The target is the putative pterin-4-alpha-carbinolamine dehydratase of Novosphingobium aromaticivorans.

Target sequence: MTVARLTDAERDALLAELPEWALREDGLAIVRTFRFADFSQAWGFMNRVALHAEKTDHHPEWFNVYNRVEVTLTTHDADGLSARDADMARAMESFL

Starting antibody Fv, with heavy chain (HC) and light chain (LC) each numbered sequentially: VH: QITLKESGPTLVKPTQTLTLTCTFSGFSLSSSFEGVSWIRQPPGKALEWLASINYDNVKYYNPSLKSRLTVTKDTSKNQVVLTMTNMDPVDTATYYCARDDGGVFEYWGQGTLVTVSS VL: DIQMTQSPSSLSTSVGDRVTITCRASQDIGKSVAWYQQKPGKAPKLLIYDADHLHSGVASRFSGSGSGTDFTFTISSLQPEDVATYFCQQYQSWRITFGQGTKLEIK

Predicted starting complex, target first:
């Protein structure tokens, strides 16, 4: 039932595994900006992520302008980062 | 219409803390995806990115300097402040702030030369 | 960190000549490259972004090309006002890095 928050060690390992993601100042989220050739490519990426998010019931906070997608991952039920955020970050990277 | 200007001391002694303020106009960090970055350039040398702060208060620091840097913003004043501790003569450089649009820097301040010497 | 290696470090050529400057990234950065012009005592000026997009208001003699690791900046016909230092910059990573610059002079 309760979603476990990543330990500091698990968080640090995650950021070492995914160096293009950065820790938000409060330590409760990870963020990354994705860049594409044009809007069509950015939108295609977002659609693949959206379908995956619905399947796994874990959704990003995100913003898009033209070829750029800015993503924030956090788990409200964990009041911070959880394995769900780690898994979503890995999925997003696999869609590149 | 979009402008940025650096302000702060031009002479700092070794070990002191440098505090620089970027005052900007024509854009805001409260409700857009725009950010402000600090970049420095030693005389005759390459540009070196130092730190960035964006609209959602995410902060980025050059890993080689992270322990010495702090960036903050005051959205109501359109200001971003850089603090750099333990200054050394090798930190002598022109310090710029620039509007950060996804890592592209279209608008720069004029720069301020900071000399670190005893 | 992603290293940006510029070549040449300096170049002296004649008005009207074609100028070519290259940047090599230490890893694949897609097209996330910008090019800047900097004159002495001035802040850099953005010329090219996304490797090949000419920034608004920039003269059409400037162009860029490339993707992946190899990028080229070109001035099709050098003008006297183009005397400056030119930098490439990658922004694929939030850890922004610049090339060391190419100083362009006229013979």
């Amino acid at each position: 039932m309760t979603v476990a928050r990543l330990t500091d060690a698990e968080r640090d390992a995650l950021l070492a595994e995914l160096p293009e993601w950065a820790l938000r100042e409060d330590g409760l989220a990870i963020v990354r900006t994705f860049r594409f050739a044009d809007f069509s490519q950015a939108w295609g990426f977002m659609n693949r992520v959206a379908l995956h998010a619905e399947k796994t019931d874990h959704h990003p906070e995100w913003f898009n302008v033209y070829n750029r997608v800015e993503v924030t991952l956090t788990t409200h039920d964990a009041d911070g980062l959880s394995a769900r955020d780690a898994d979503m970050a890995r999925a997003m990277e696999s869609f590149l | 219409q979009i402008t940025l200007k650096e302000s702060g001391p031009t002479l700092v002694k070794p070990t002191q803390t440098l505090t620089l303020t970027c005052t900007f106009s024509g854009f805001s960090l409260s409700s857009s995806f725009e950010g402000v970055s600090w970049i420095r350039q030693p005389p005759g040398k390459a540009l070196e990115w130092l730190a960035s702060i964006n609209y959602d208060n995410v902060k980025y620091y050059n890993p080689s300097l992270k322990s010495r840097l702090t960036v903050t913003k005051d959205t109501s004043k359109n200001q971003v402040v850089l603090t750099m501790t333990n200054m050394d003569p090798v930190d002598t450089a022109t310090y710029y702030c620039a509007r950060d649009d996804g890592g592209v820097f279209e608008y720069w301040g004029q720069g301020t030369l900071v000399t670190v010497s005893s | 960190d992603i290293q940006m290696t510029q070549s040449p470090s300096s170049l002296s050529t004649s008005v009207g000549d074609r100028v070519t400057i290259t940047c090599r990234a230490s890893q694949d950065i897609g097209k996330s490259v910008a090019w800047y012009q900097q004159k002495p005592g001035k802040a850099p000026k953005l010329l090219i972004y996304d490797a090949d997009h000419l920034h608004s208001g920039v003269a059409s003699r400037f162009s860029g090309s490339g993707s992946g690791t190899d990028f080229t900046f070109t001035i099709s016909s050098l003008q006297p006002e183009d005397v400056a230092t030119y930098f490439c910059q990658q922004y694929q990573s939030w850890r922004i890095t610049f090339g060391q610059g190419t100083k362009l002079e006229i013979k």

All structures and binding outcomes described here are computed predictions, not measurements.

## Variant 1: HC 101

With D to W at HC position 101, in CDR-H3, predicted affinity comes out behind that of the starting design. A small acid gives way to a bulky aromatic ring, but neither design is placed reliably on the target, so contacts cannot explain the loss.

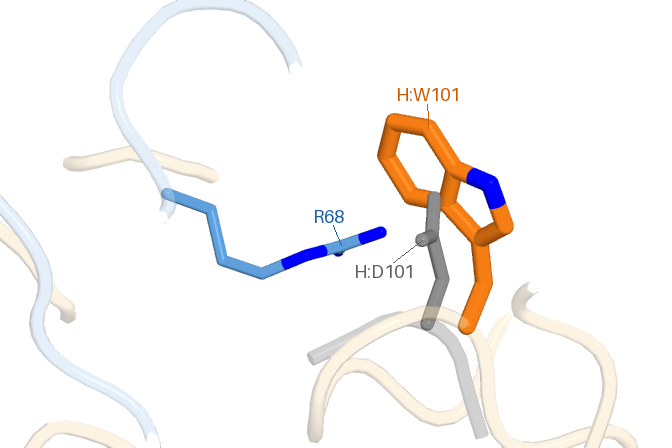
HC D101 (old side chain, gray) and W101 (new, orange) are shown with target R68 (blue). Dashes in these pictures mark polar contacts in a single prediction; the description keeps to bonds found in a majority of the models.

## Variant 2: LC 91

With Y to W at LC position 91, in CDR-L3, modelled binding trails that of the starting design. The substitution enlarges the ring and removes a hydroxyl, and the binding geometry remains unresolved.

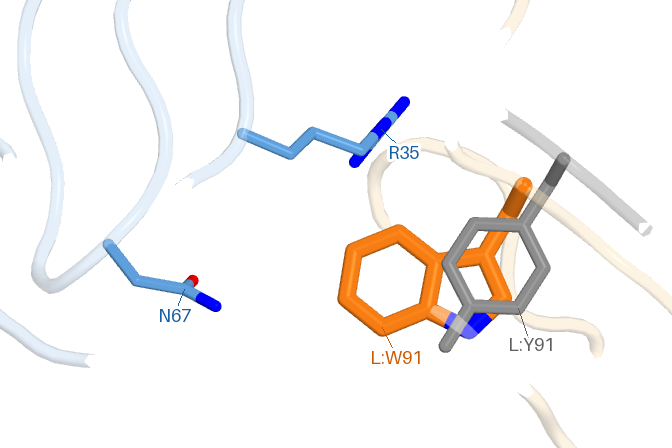
Y to W at LC 91 is shown with target R35 and N67.

## Variant 3: HC 33, HC 55 and LC 95

Here F to Y at HC position 33 (CDR-H1), Y to K at HC position 55 (CDR-H2) and R to K at LC position 95 (CDR-L3) together lower predicted binding. No dependable interface emerges, and none of the three can be blamed individually.

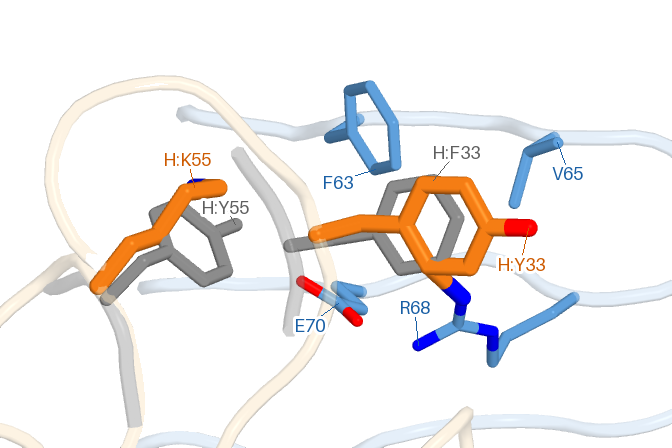
F to Y at HC 33 and Y to K at HC 55 appear with target F63, V65, R68 and E70.

## Variant 4: LC 94

With W to R at LC position 94, in CDR-L3, the binder's computed hold on the target loosens. A broad aromatic surface is traded for a flexible cation, though the complex is too uncertain to show what is lost.

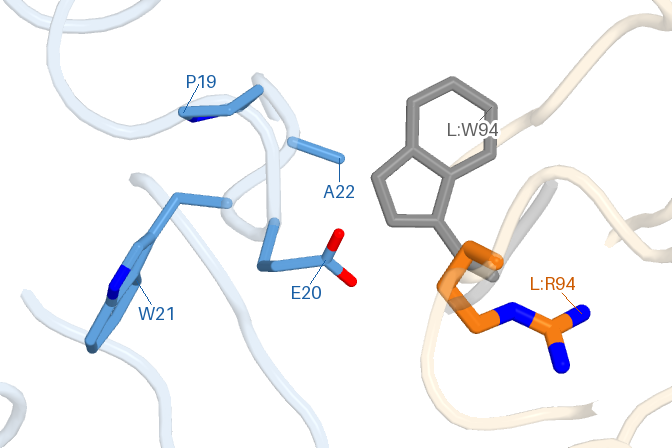
W to R at LC 94 is shown with target P19, E20, W21 and A22.

## Variant 5: HC 33

With F to S at HC position 33, the variant is expected to rank alongside the starting design as a binder. Replacing the ring with a small polar group has no evident cost while the docking remains unsettled.

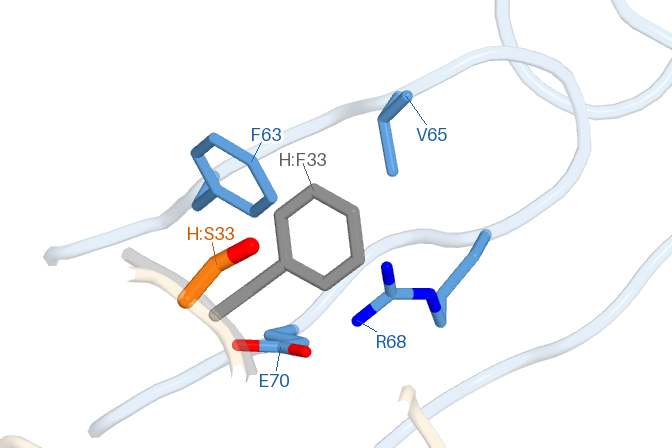
F to S at HC 33 appears with target F63, V65, R68 and E70.

## Variant 6: HC 102

After G to W at HC position 102, in CDR-H3, predicted binding is about unchanged. The added bulk yields no well-defined complex, and the starting design remains the best design so far.

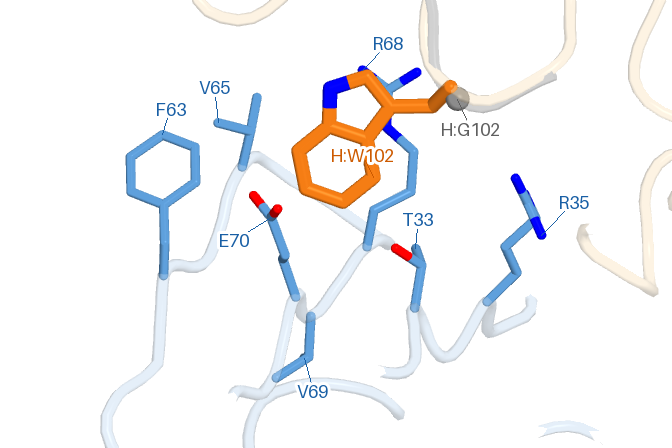
G to W at HC 102 is shown with target residues including R35, F63, R68 and E70.

## Variant 7: LC 30

With G to I at LC position 30, in CDR-L1, predicted affinity comes out far ahead of the starting design's. The binder now takes up a credible position, with LC I30 resting against target loop residue A37. A branched hydrocarbon suits alanine's methyl group and may supply an anchor that glycine cannot, while perhaps also stiffening the binder's loop. The substitution is carried forward.

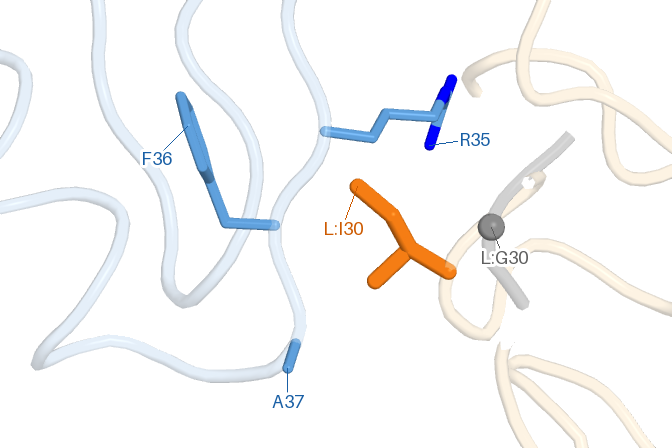
G to I at LC 30 appears with target R35, F36 and A37.

## Variant 8: LC 30, 50 and 91

This variant combines three LC substitutions: I to D at position 30, D to S at position 50 (CDR-L2) and Y to R at position 91. Its modelled binding falls far short of the best design so far.

Beforehand, LC I30 lies against target A37, LC D50 grazes target N67, and LC Y91 leans on target R35 and hydrogen-bonds to it through its own backbone. Afterward, no reliable arrangement remains. A carboxylate at a nonpolar contact and an arginine beside another arginine are both plausible causes, but their effects cannot be separated.

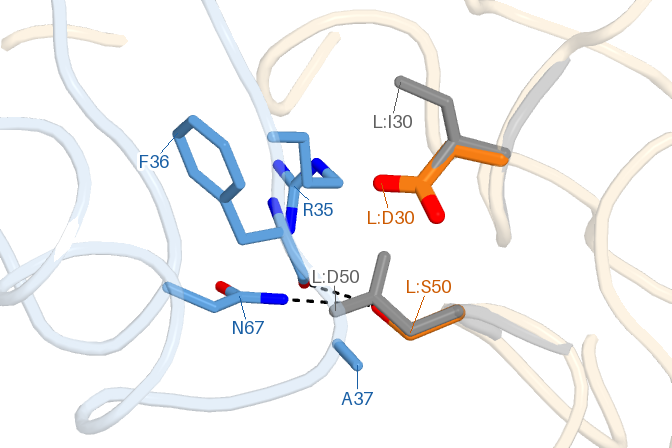
I to D at LC 30 and D to S at LC 50 appear with target R35, F36, A37 and N67, the old binder overlaid on the new pose.

## Variant 9: LC 92

Here Q to I at LC position 92, in CDR-L3, probably lowers predicted binding. The glutamine hydrogen-bonds to the backbone of target strand residue R35, whereas isoleucine, lacking a polar side chain, only brushes it. LC S93 and W94 also lose contacts with target E20, and LC R95 loses its bond to target P19. A new backbone hydrogen bond between HC N57 and target E25 apparently fails to compensate, and glutamine stays.

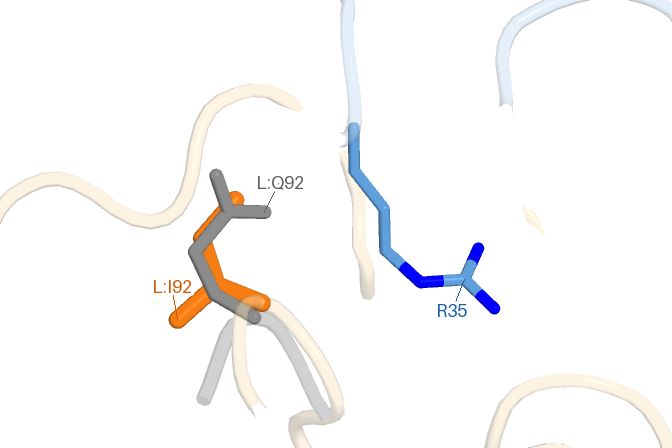
Q to I at LC 92 is shown with target R35.

## Variant 10: LC 95

With R to H at LC position 95, the computed hold on the target is essentially unchanged. Arginine forms a salt bridge with target E20 and a hydrogen bond to the backbone of target P19, while the shorter histidine makes no lasting contact. These polar links may gain little over interactions with water. The substitution is not kept.

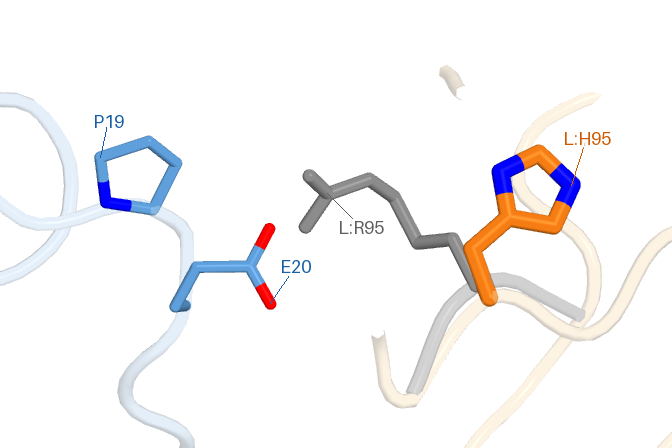
R to H at LC 95 appears with target P19 and E20.

## Variant 11: LC 94

With W to R at LC position 94, now in the presence of LC I30, the binder is expected to rank below the best design so far. Tryptophan hydrogen-bonds to the backbone of target P19 and lies against target E20. Arginine, despite its complementary charge, offers E20 only a hydrogen bond from its backbone.

Elsewhere, HC N57 gains a backbone hydrogen bond with target E25, and LC D50 a salt bridge with target R35. However, HC K59 leaves target E25, and LC Y91 and R95 lose hydrogen bonds to target R35 and P19, respectively. The cost may therefore extend beyond the missing ring.

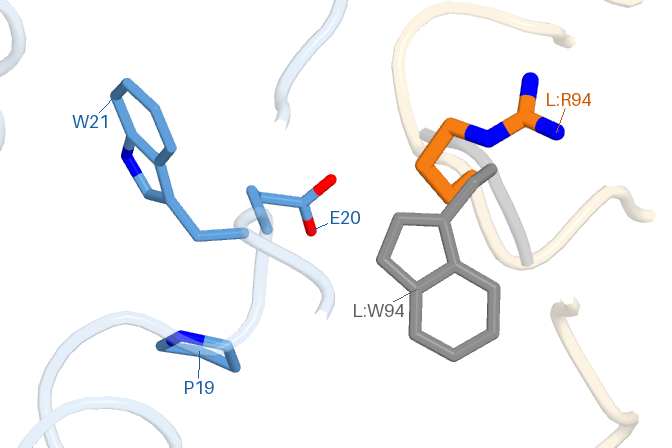
W to R at LC 94 is shown with target P19, E20 and W21.

## Variant 12: LC 94

After W to Y at LC position 94, predicted binding is reduced. Tyrosine only skims target P19 and E20, reproducing neither the hydrogen bond nor the close packing. Taken with the arginine result, this suggests that the target loop favors the indole's particular size and donor geometry. Tryptophan stays.

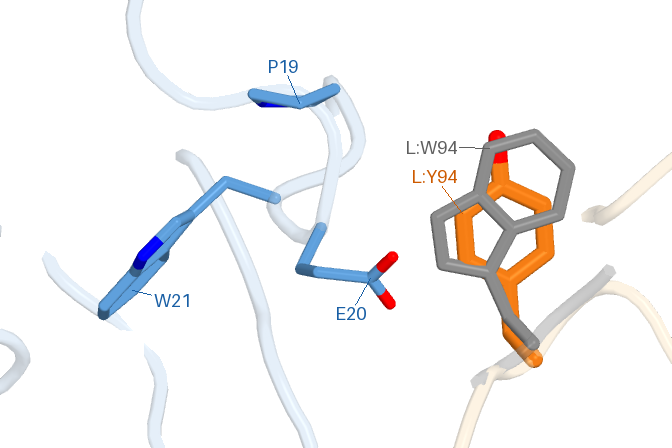
W to Y at LC 94 appears with target P19, E20 and W21.

## Variant 13: HC 104

With V to S at HC position 104, in CDR-H3, predicted affinity comes out ahead of the best design so far. Neither residue touches the target consistently, so contacts do not explain the gain. The smaller, polar side chain might act through loop shape. Serine is carried forward.

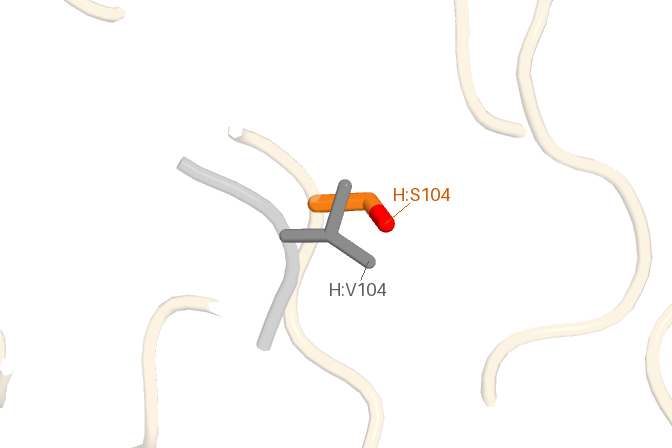
V to S at HC 104 is shown, with no target residue near enough to draw.

## Variant 14: HC 33, 57 and 60

Three HC substitutions come together: F to R at position 33 and, in CDR-H2, N to S at position 57 and Y to R at position 60. Modelled binding surpasses that of the best design so far, and all three are kept.

HC R33 preserves phenylalanine's contact with target F63 and adds a salt bridge to target E70, its long stem and charged tip suiting this pair of strand residues. HC S57 retains asparagine's hydrogen bond to target E25 and also nestles against it. HC Y60 rests on target A22, whereas R60 only grazes target E20, A22 and V31. LC R95 loses its bond to target P19. The new salt bridge is an attractive explanation, but no variant isolates it.

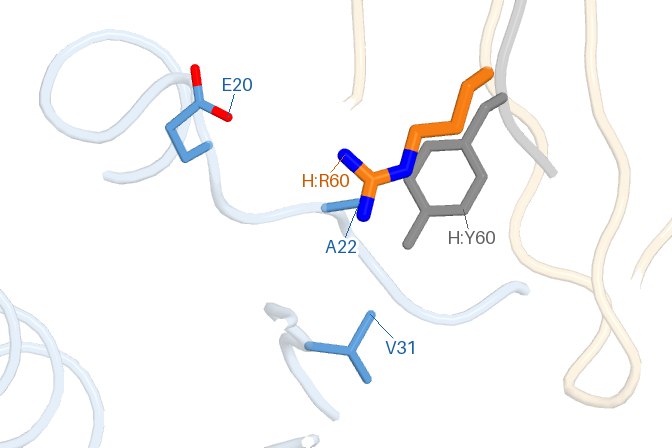
Y to R at HC 60 appears with target E20, A22 and V31.

## The resulting design

The best design overall carries LC I30 with HC R33, S57, R60 and S104. It is predicted to bind far better than the start, through an interface modelled with moderate confidence.

Final sequence: VH: QITLKESGPTLVKPTQTLTLTCTFSGFSLSSSREGVSWIRQPPGKALEWLASINYDSVKRYNPSLKSRLTVTKDTSKNQVVLTMTNMDPVDTATYYCARDDGGSFEYWGQGTLVTVSS VL: DIQMTQSPSSLSTSVGDRVTITCRASQDIIKSVAWYQQKPGKAPKLLIYDADHLHSGVASRFSGSGSGTDFTFTISSLQPEDVATYFCQQYQSWRITFGQGTKLEIK

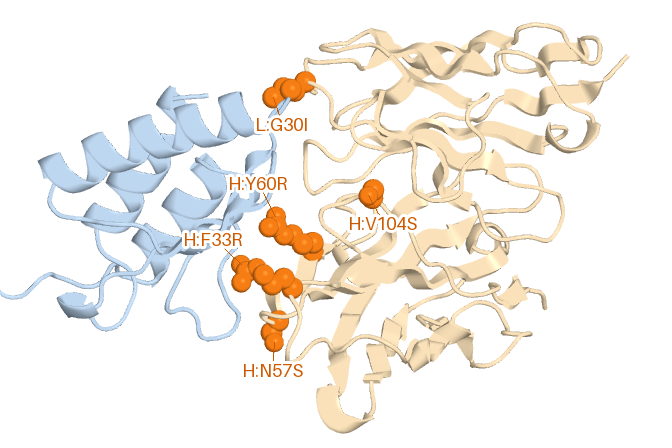
The whole final complex shows the target in pale blue, the binder in pale orange and the substituted side chains as orange spheres.

The predictions most clearly favor a hydrophobic side chain, here isoleucine, at LC 30 against target F36 and A37. They also favor tryptophan at LC 94 for target P19 and E20, and probably a hydrogen-bonding side chain at LC 92 for the backbone of target R35. LC Y91 and the backbone of HC G102 also meet R35, while LC R95 appears replaceable.

On the HC, serine is preferred to valine at 104. HC R33, S57 and R60 are favored as a set, offering a long cation to target F63 and E70 and a small polar group to target E25. The predictions argue against arginine or tyrosine at LC 94, against combining new charges at LC 30 and 91 with serine at LC 50, and probably against isoleucine at LC 92.